Engineer: The target is a Nif11-like leader peptide family natural product from an unclassified Synechococcus.

Target sequence: MQAVPSAPGLMAPERTVHTSLDDLHALQRLASHDPVFAQALKNTGSTHAAASLAARHGLHVSAESLWRNRGRHGLPTWRG

Starting nanobody, numbered sequentially: QVQLQESGGGLVQAGGSLRLSCAASGSGIRINFMDWDRQAPGKQRELVATITSDGTIKYADSVKGRFTISRDNAKNTVYLQMNSLKPEDTAVYYCNAGIRIGGEYLIFYWGQGTQVTVSS

This is the structural model for those sequences.
């Protein structure tokens, strides 16, 4: 189901939304194709550092999303 | 600045064909990988096809045998040929890519989407 239903005649953008899950999958895709990025991600000491690293690579993933998914989707198991 | 531009969407009858294009703008860029995703109303976004610079190609099971992904490196463009279209293929199709600029880090870019509508 769309996150936000559109009414007829509404001028809002229709195709610009991606979810936090979409961002996590994109992060996994990037790590799978860039061994340097993958190693850098493993070397982060916190989810905030990991979020900052992701942003430098065009991905806007919150520290909370990384924390909730730690050890999933190929993500490291940060302690904070 | 890099942008991805999808094109080729439209309305087509079931059994028909469409060819989507995703062109990457920018000087000194190389597409390392490109995905075609799609999202139908009320559904989660799903991977349709992917192509990588080493030539590796993967498809979702629902499109195998009907869709073909290919690339033209000279134009920095990737294509999705969609044959034997079904109403279930109706969705917004997005290209997303990992792109290097001048040998820098691989950077992820989102496309804006192009609508594909398959009428029964």
């Amino acid at each position: 189901m769309q996150a936000v239903p559109s009414a007829p005649g509404l001028m809002a953008p229709e195709r610009t939304v991606h979810t936090s899950l979409d961002d996590l999958h994109a992060l996994q895709r990037l790590a799978s194709h860039d061994p340097v990025f993958a190693q850098a991600l493993k070397n982060t000491g916190s989810t905030h550092a990991a979020a900052s690293l992701a942003a430098r690579h065009g991905l806007h993933v919150s520290a909370e999303s990384l924390w909730r998914n730690r050890g999933r989707h190929g993500l490291p198991t940060w302690r904070g | 600045q890099v942008q991805l531009q999808e094109s080729g969407g439209g309305l087509v009858q079931a059994g028909g064909s469409l060819r989507l294009s995703c062109a990457a703008s920018g000087s000194g860029i190389r597409i390392n990988f490109m995905d075609w995703d799609r999202q139908a109303p009320g559904k989660q976004r799903e991977l349709v096809a992917t192509i990588t610079s080493d030539g590796t190609i993967k498809y979702a099971d629902s499109v195998k045998g009907r869709f073909t992904i290919s690339r033209d490196n000279a134009k920095n463009t990737v294509y999705l040929q969609m044959n034997s279209l079904k109403p279930e293929d109706t969705a917004v199709y997005y290209c997303n890519a990992g792109i290097r600029i001048g040998g820098e880090y691989l950077i992820f870019y989102w496309g804006q989407g192009t609508q594909v509508t398959v009428s029964s």

Analyst: Every structure and outcome here is a computed prediction, with no binding measurement behind it.

Engineer: What happens with valine in place of Ile101 and glutamate in place of Ile107, both in the binder's CDR3?

Analyst: Predicted binding is greatly reduced, and no reliable pose emerges. Ile107 rests against the target's His57, while Ile101 has no consistent contact. Putting a charge at a nonpolar contact may be the trouble, but the swaps are not separated.

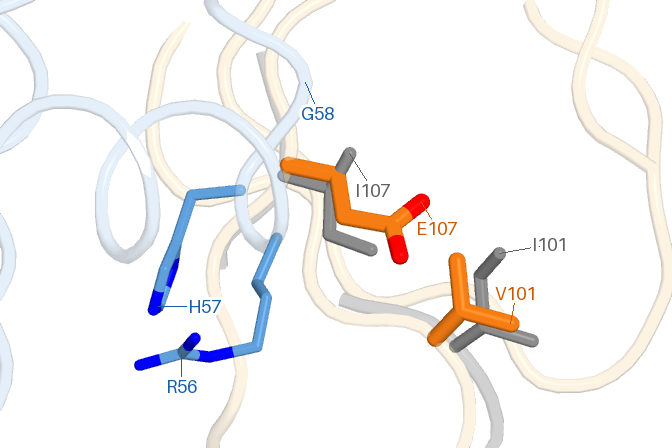
Glu107 and Val101 overlaid on the earlier pose near Arg56, His57 and Gly58, with old side chains gray, new ones orange and target residues blue. Throughout, dashed lines are the polar contacts of just the one model drawn; a bond that most other predictions lack is treated as absent in the text.

Engineer: And valine in place of Glu104, in the same loop?

Analyst: Predicted binding is improved, making this the current lead. Neither side chain keeps in touch with the target, so the contacts don't explain the gain.

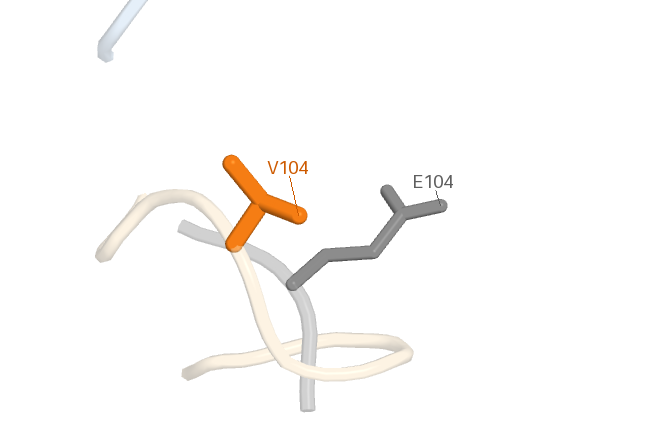
Valine in place of Glu104, with the old binder overlaid on the new pose and no target residue close enough to draw.

Engineer: What about threonine in place of Leu106 and valine in place of Phe108, also in CDR3?

Analyst: Together they leave predicted binding sharply reduced, with no trustworthy pose. In the current lead, Leu106 covers the target's Leu30, His33 and Asp34, Phe108 covers its Ala26 and Leu59, and both hydrogen-bond through their backbones to its His57. The shorter replacements may leave that surface underfilled.

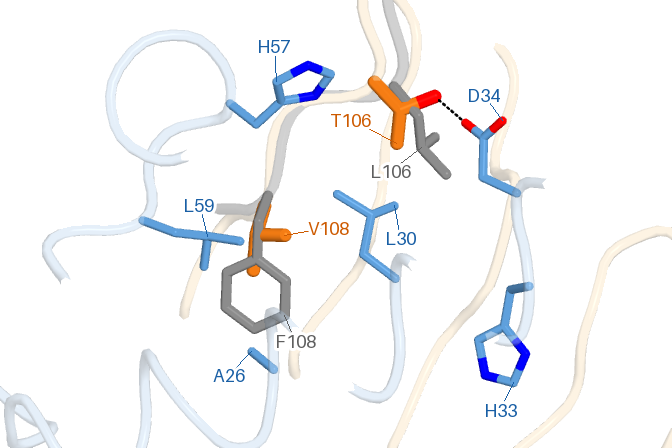
Thr106 and Val108 with the target's Ala26, Leu30, Asp34 and His57.

Engineer: Take glycine in place of Asp35 in CDR1, tyrosine in place of Thr52 in CDR2, isoleucine in place of Leu106 and arginine in place of Phe108.

Analyst: Predicted binding is heavily reduced, and the binder has no dependable placement. Glycine cannot make Asp35's salt bridge to the target's Arg29, tyrosine adds bulk where Thr52 meets its His33, and arginine brings charge to a nonpolar patch. Any of the swaps could contribute.

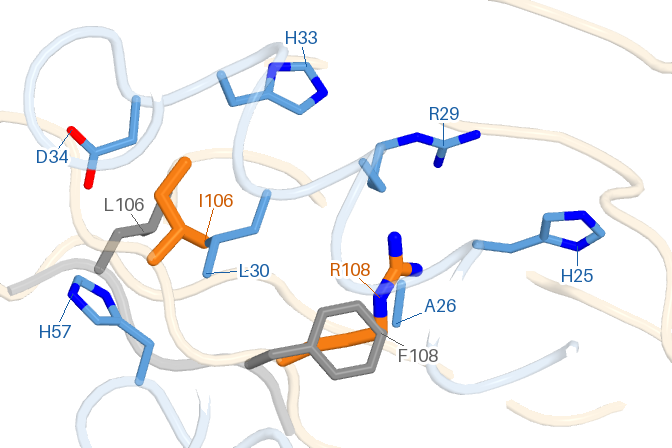
Arg108 and Ile106 overlaid on the earlier pose near the target's Ala26, Arg29, Leu30 and His57.

Engineer: How does CDR1 take glutamine in place of Asn32 and glutamate in place of Asp35?

Analyst: This variant has improved predicted binding and becomes the current lead. Position 32 still only grazes the target's His33. Glu35 retains the salt bridge to its Arg29, though the binder's Phe33 loses contact with that arginine. The longer acid may reach more comfortably, but neither swap is isolated.

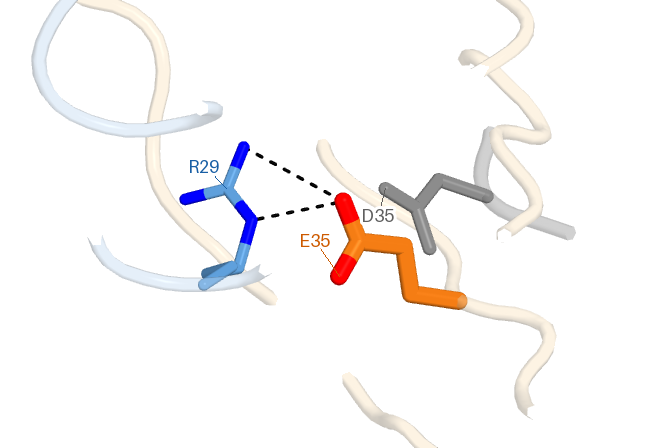
Glutamate in place of Asp35 beside the target's Arg29.

Engineer: What of serine in place of Leu106, leucine in place of Ile107 and tyrosine in place of Phe108?

Analyst: Predicted binding is improved, and all three carry forward in a shifted pose. Ser106 trades leucine's packing for side-chain and backbone hydrogen bonds to the target's Asp34. Leu107 stays on its His57, and Tyr108 covers its Ala26 and Leu30, giving up the Leu59 contact and the backbone bond to His57. The binder's Val104 and Tyr105 now reach the target's Val36, and Phe33 regains Arg29, although the binder's Arg100 loses a salt bridge to Asp34. The gain belongs to the combination.

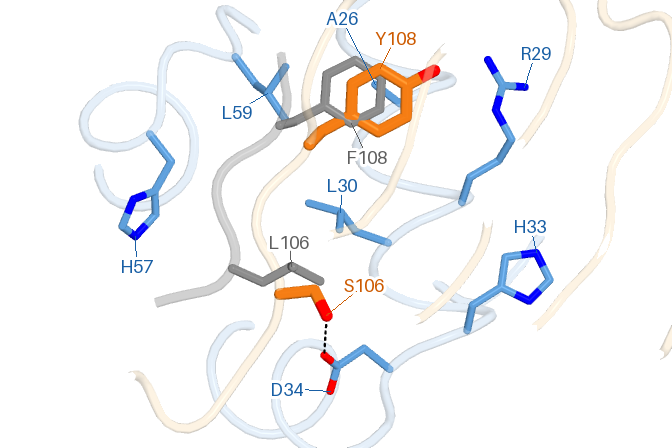
Tyr108 and Ser106 with the target's Ala26, Leu30, Asp34 and His57.

Engineer: Suppose CDR3 has phenylalanine in place of Tyr105.

Analyst: That gives reduced predicted binding. Tyr105 lies against the target's Val36, Phe37, Ala40 and His57, and hydrogen-bonds to that histidine. Phenylalanine keeps most of the packing but loses Ala40 and the bond, suggesting that the hydroxyl matters.

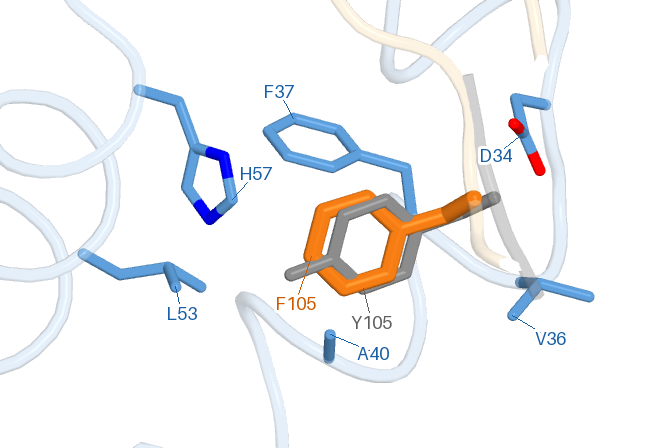
Phenylalanine in place of Tyr105 among the target's Val36, Phe37, Ala40 and His57.

Engineer: And tryptophan in place of Phe33 in CDR1, with tyrosine in place of Val104 and histidine in place of Tyr105?

Analyst: Predicted binding is reduced by a wide margin. The binder moves, and Trp33 keeps the target's Leu30 and His33 but misses Arg29. Tyr104 loses the target's Val36, and His105 holds only its His57. Ser106's backbone bond to Asp34 also goes, so the losses are widespread.

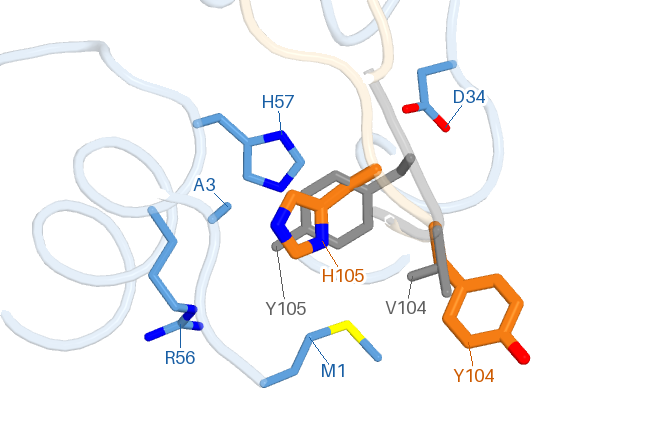
His105 and Tyr104 near the target's Asp34, Arg56 and His57, with the old binder overlaid on the new pose.

Engineer: What comes of tyrosine in place of Phe33, aspartate in place of Tyr105 and phenylalanine in place of Tyr108?

Analyst: Much reduced predicted binding, without a credible pose. All three aromatic contacts change at once. A short, charged aspartate seems ill suited to the target's nonpolar Val36 and Phe37, though it cannot be singled out.

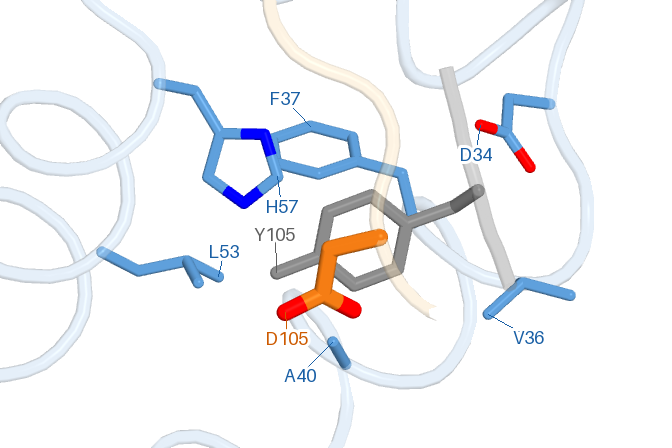
Aspartate in place of Tyr105 with the target's Val36, Phe37, Ala40 and His57.

Engineer: How about just leucine in place of Tyr105?

Analyst: Predicted binding is strongly reduced. Leucine retains only the target's His57, and the pose changes. The binder's Arg100 recovers its salt bridge to Asp34, but Glu35 and the framework's Arg45 lose their packing on the target's Arg29 and Asp22, respectively. Hydrophobicity alone apparently cannot replace tyrosine's ring and hydroxyl.

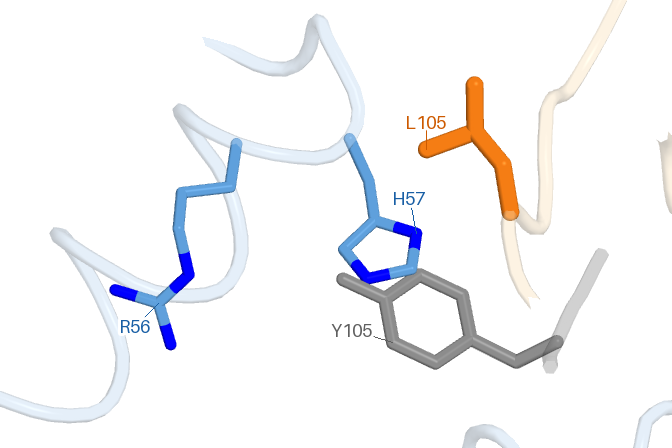
Leu105 near the target's Arg56 and His57, with the old binder overlaid on the new pose.

Engineer: And going back to leucine in place of Ser106?

Analyst: The reversal leaves predicted binding far reduced. Leucine lies against the target's Leu30 and Asp34 and regains the backbone bond to His57, but serine's bonds to Asp34 vanish. As the binder shifts, its Phe33 leaves the target's Arg29 and Leu30. Leucine served in earlier leads, so the preference for serine may depend on its present neighbours.

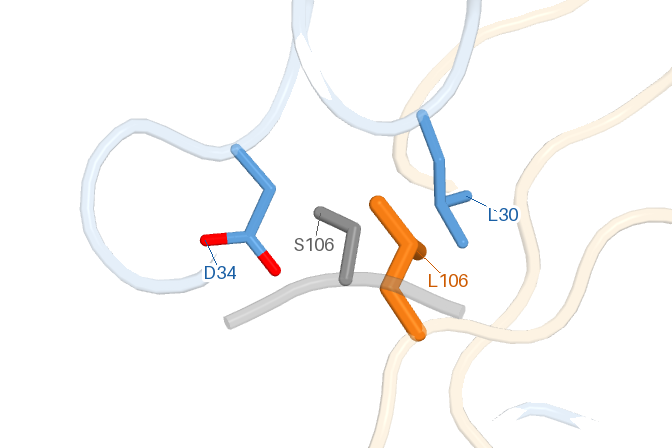
Leucine in place of Ser106 beside the target's Leu30 and Asp34.

Engineer: What does aspartate in place of Tyr108 do?

Analyst: Predicted binding is severely reduced, and the pose becomes uncertain. Tyrosine's ring covers the target's Ala26 and Leu30. Aspartate would offer less surface and put a charge against nonpolar side chains, a likely reason.

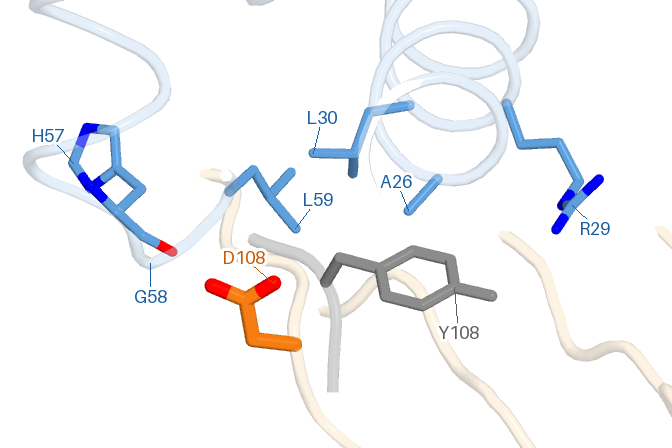
Asp108 overlaid on the earlier pose near the target's Ala26, Arg29 and Leu30.

Engineer: Consider lysine in place of Phe33.

Analyst: Here predicted binding is greatly reduced, with no reliable docking. Phe33 nestles against the target's Arg29, Leu30 and His33. Lysine lacks that flat face, and its positive charge may be repelled by the arginine.

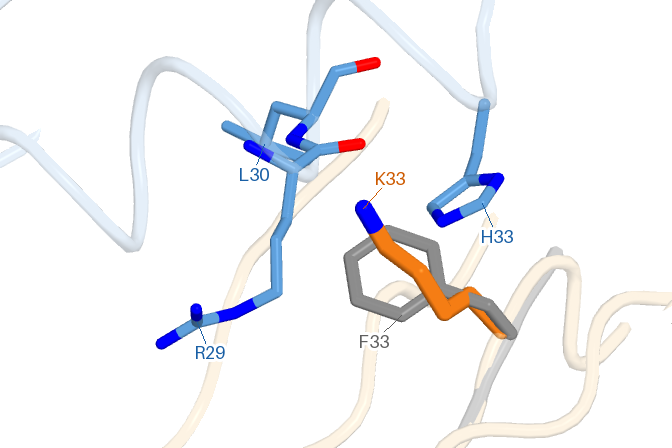
Lys33 overlaid on the earlier pose near the target's Arg29, Leu30 and His33.

Engineer: What about glutamine in place of Glu35, together with phenylalanine in place of Tyr105?

Analyst: The pair shows sharply reduced predicted binding. Neutral Gln35 loses the salt bridge and only brushes the target's Arg29, while Phe105 again lacks the bond to its His57. Phe105 alone costs less, which suggests that the charge at 35 matters too.

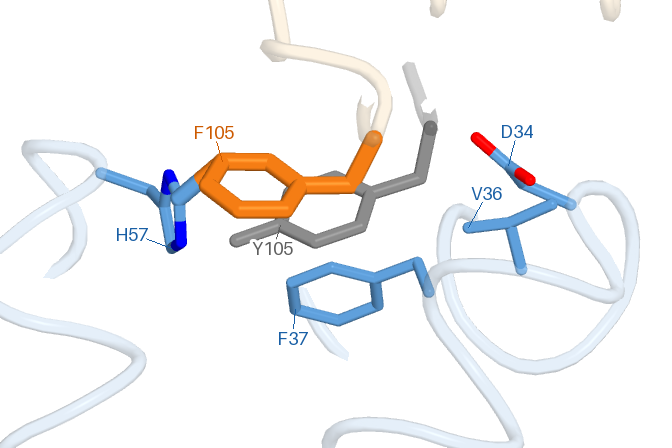
Phe105 near the target's Val36, Phe37 and His57, with the old binder overlaid on the new pose.

Engineer: And tyrosine in place of Phe33 by itself?

Analyst: Predicted binding is much reduced. Tyrosine keeps phenylalanine's partners and even hydrogen-bonds to the backbone of the target's Leu30. Yet the pose moves, taking the binder's Tyr108 off Leu30 and its Val104 off Val36. Accommodating the hydroxyl may cost more than the new bond returns.

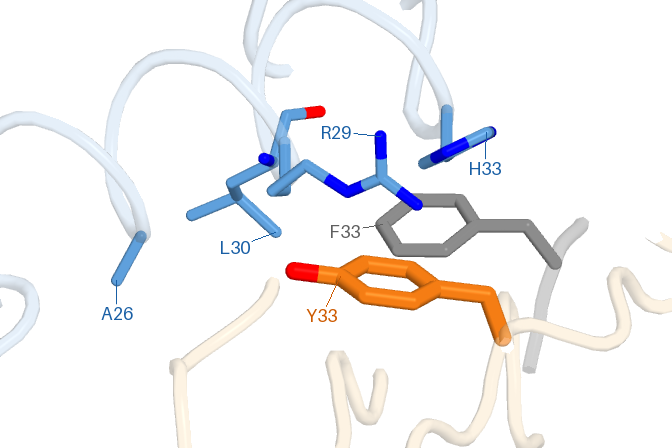
Tyrosine in place of Phe33 with the target's Ala26, Arg29, Leu30 and His33.

Engineer: In CDR3, take isoleucine in place of Gly98, phenylalanine in place of Val104, isoleucine in place of Tyr105 and valine in place of Leu107.

Analyst: Predicted binding is heavily reduced. The binder repositions, with Ile98 now against the target's Arg29 and Leu30. However, Phe104 loses the target's Val36, Ile105 keeps only His57, and Val107 leaves that histidine. The loss at 105 resembles the leucine variant, though the other swaps may add to it.

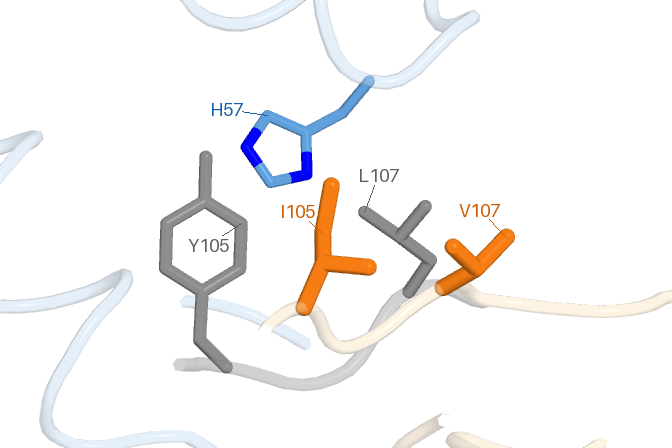
Ile105 and Val107 near the target's His57, with the old binder overlaid on the new pose.

Engineer: What follows from leucine in place of Phe33, aspartate in place of Glu35 and aspartate in place of Ser106?

Analyst: A large reduction in predicted binding, and no convincing pose. Leu33 removes a ring from the interface, and Asp106 would face the target's like-charged Asp34. Asp35 formed the salt bridge in earlier leads, making it a less obvious suspect.

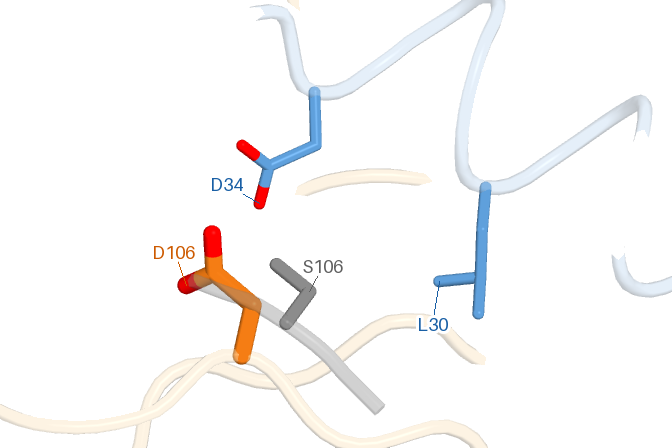
Asp106 overlaid on the earlier pose near the target's Leu30 and Asp34.

Engineer: How about aspartate in place of Thr50 in CDR2 and serine in place of Gly98?

Analyst: Predicted binding is strongly reduced. Asp50 hydrogen-bonds to the target's His33, which threonine only skims, and position 98 remains marginal beside its Leu30. The pose shifts, and the binder's Ser106 and Tyr108 bond to His57, but Val104 and Tyr105 leave the target's Val36 and Phe33 leaves Arg29. The added bonds apparently don't repay the lost packing.

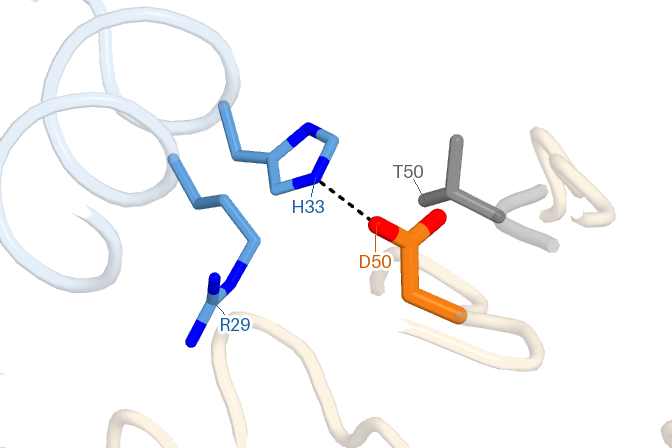
Aspartate in place of Thr50 beside the target's Arg29 and His33.

Engineer: And serine in place of Gly28 in CDR1, asparagine in place of Gln32, leucine in place of Thr50 and valine in place of Ile101?

Analyst: Predicted binding is improved, and this becomes the current lead. Where glutamine only grazes the target, Asn32 hydrogen-bonds to its Asp34 and the backbone of its His33. Leu50 rests against the target's Arg29 and His33. Ser28 and Val101 make no lasting contact, and Val104 loses Val36. Positions 32 and 50 plausibly explain the gain, but neither is isolated.

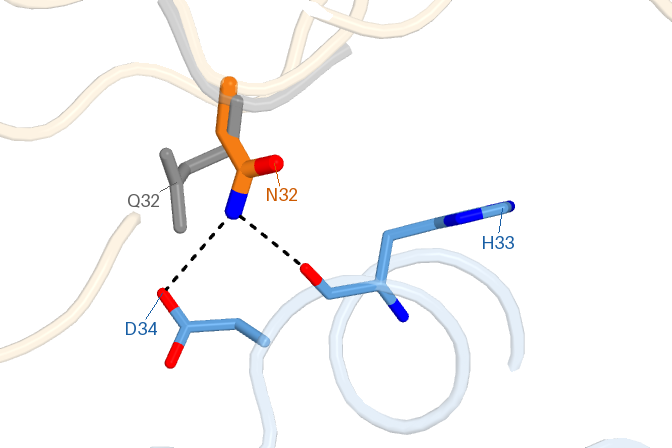
Asparagine in place of Gln32 beside the target's His33 and Asp34.

Engineer: Which design is best overall?

Analyst: That last variant, whose predicted binding is greatly improved over the start and whose interface is confidently modelled. It carries Ser28, Glu35, Leu50, Val101, Val104, Ser106, Leu107 and Tyr108, with the original Asn32 restored.

Final sequence: QVQLQESGGGLVQAGGSLRLSCAASGSSIRINFMEWDRQAPGKQRELVALITSDGTIKYADSVKGRFTISRDNAKNTVYLQMNSLKPEDTAVYYCNAGIRVGGVYSLYYWGQGTQVTVSS

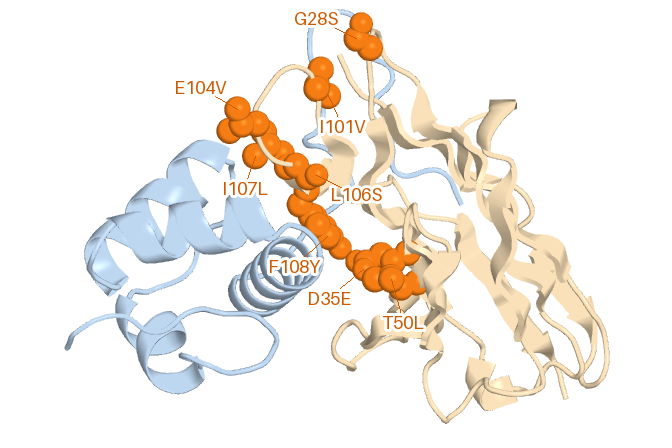
The final complex, with the target pale blue, the binder pale orange and side chains that differ from the start as orange spheres.

Engineer: So what does this target want from a binder?

Analyst: The predictions favor precisely matched aromatic rings: phenylalanine at 33 against the target's Arg29, Leu30 and His33, tyrosine at 105 against its Val36, Phe37, Ala40 and His57, and a ring at 108 over its Ala26 and Leu30. They also favor an acid at 35 for the target's Arg29 and, in this pose, serine at 106 for its Asp34. Asn32, Leu50 and Leu107 fit too, on evidence from combined swaps.

The framework shares the interface. The binder's Asp37 and Arg45 form salt bridges with the target's Arg29 and Asp22, respectively, and Trp110 lies across its His18, Asp22, Asp23, Ala26 and Leu59.

The predictions argue against charge at the aromatic positions, adding a hydroxyl at 33, removing the one at 105, neutralizing 35, and gaining hydrogen bonds at the expense of established packing.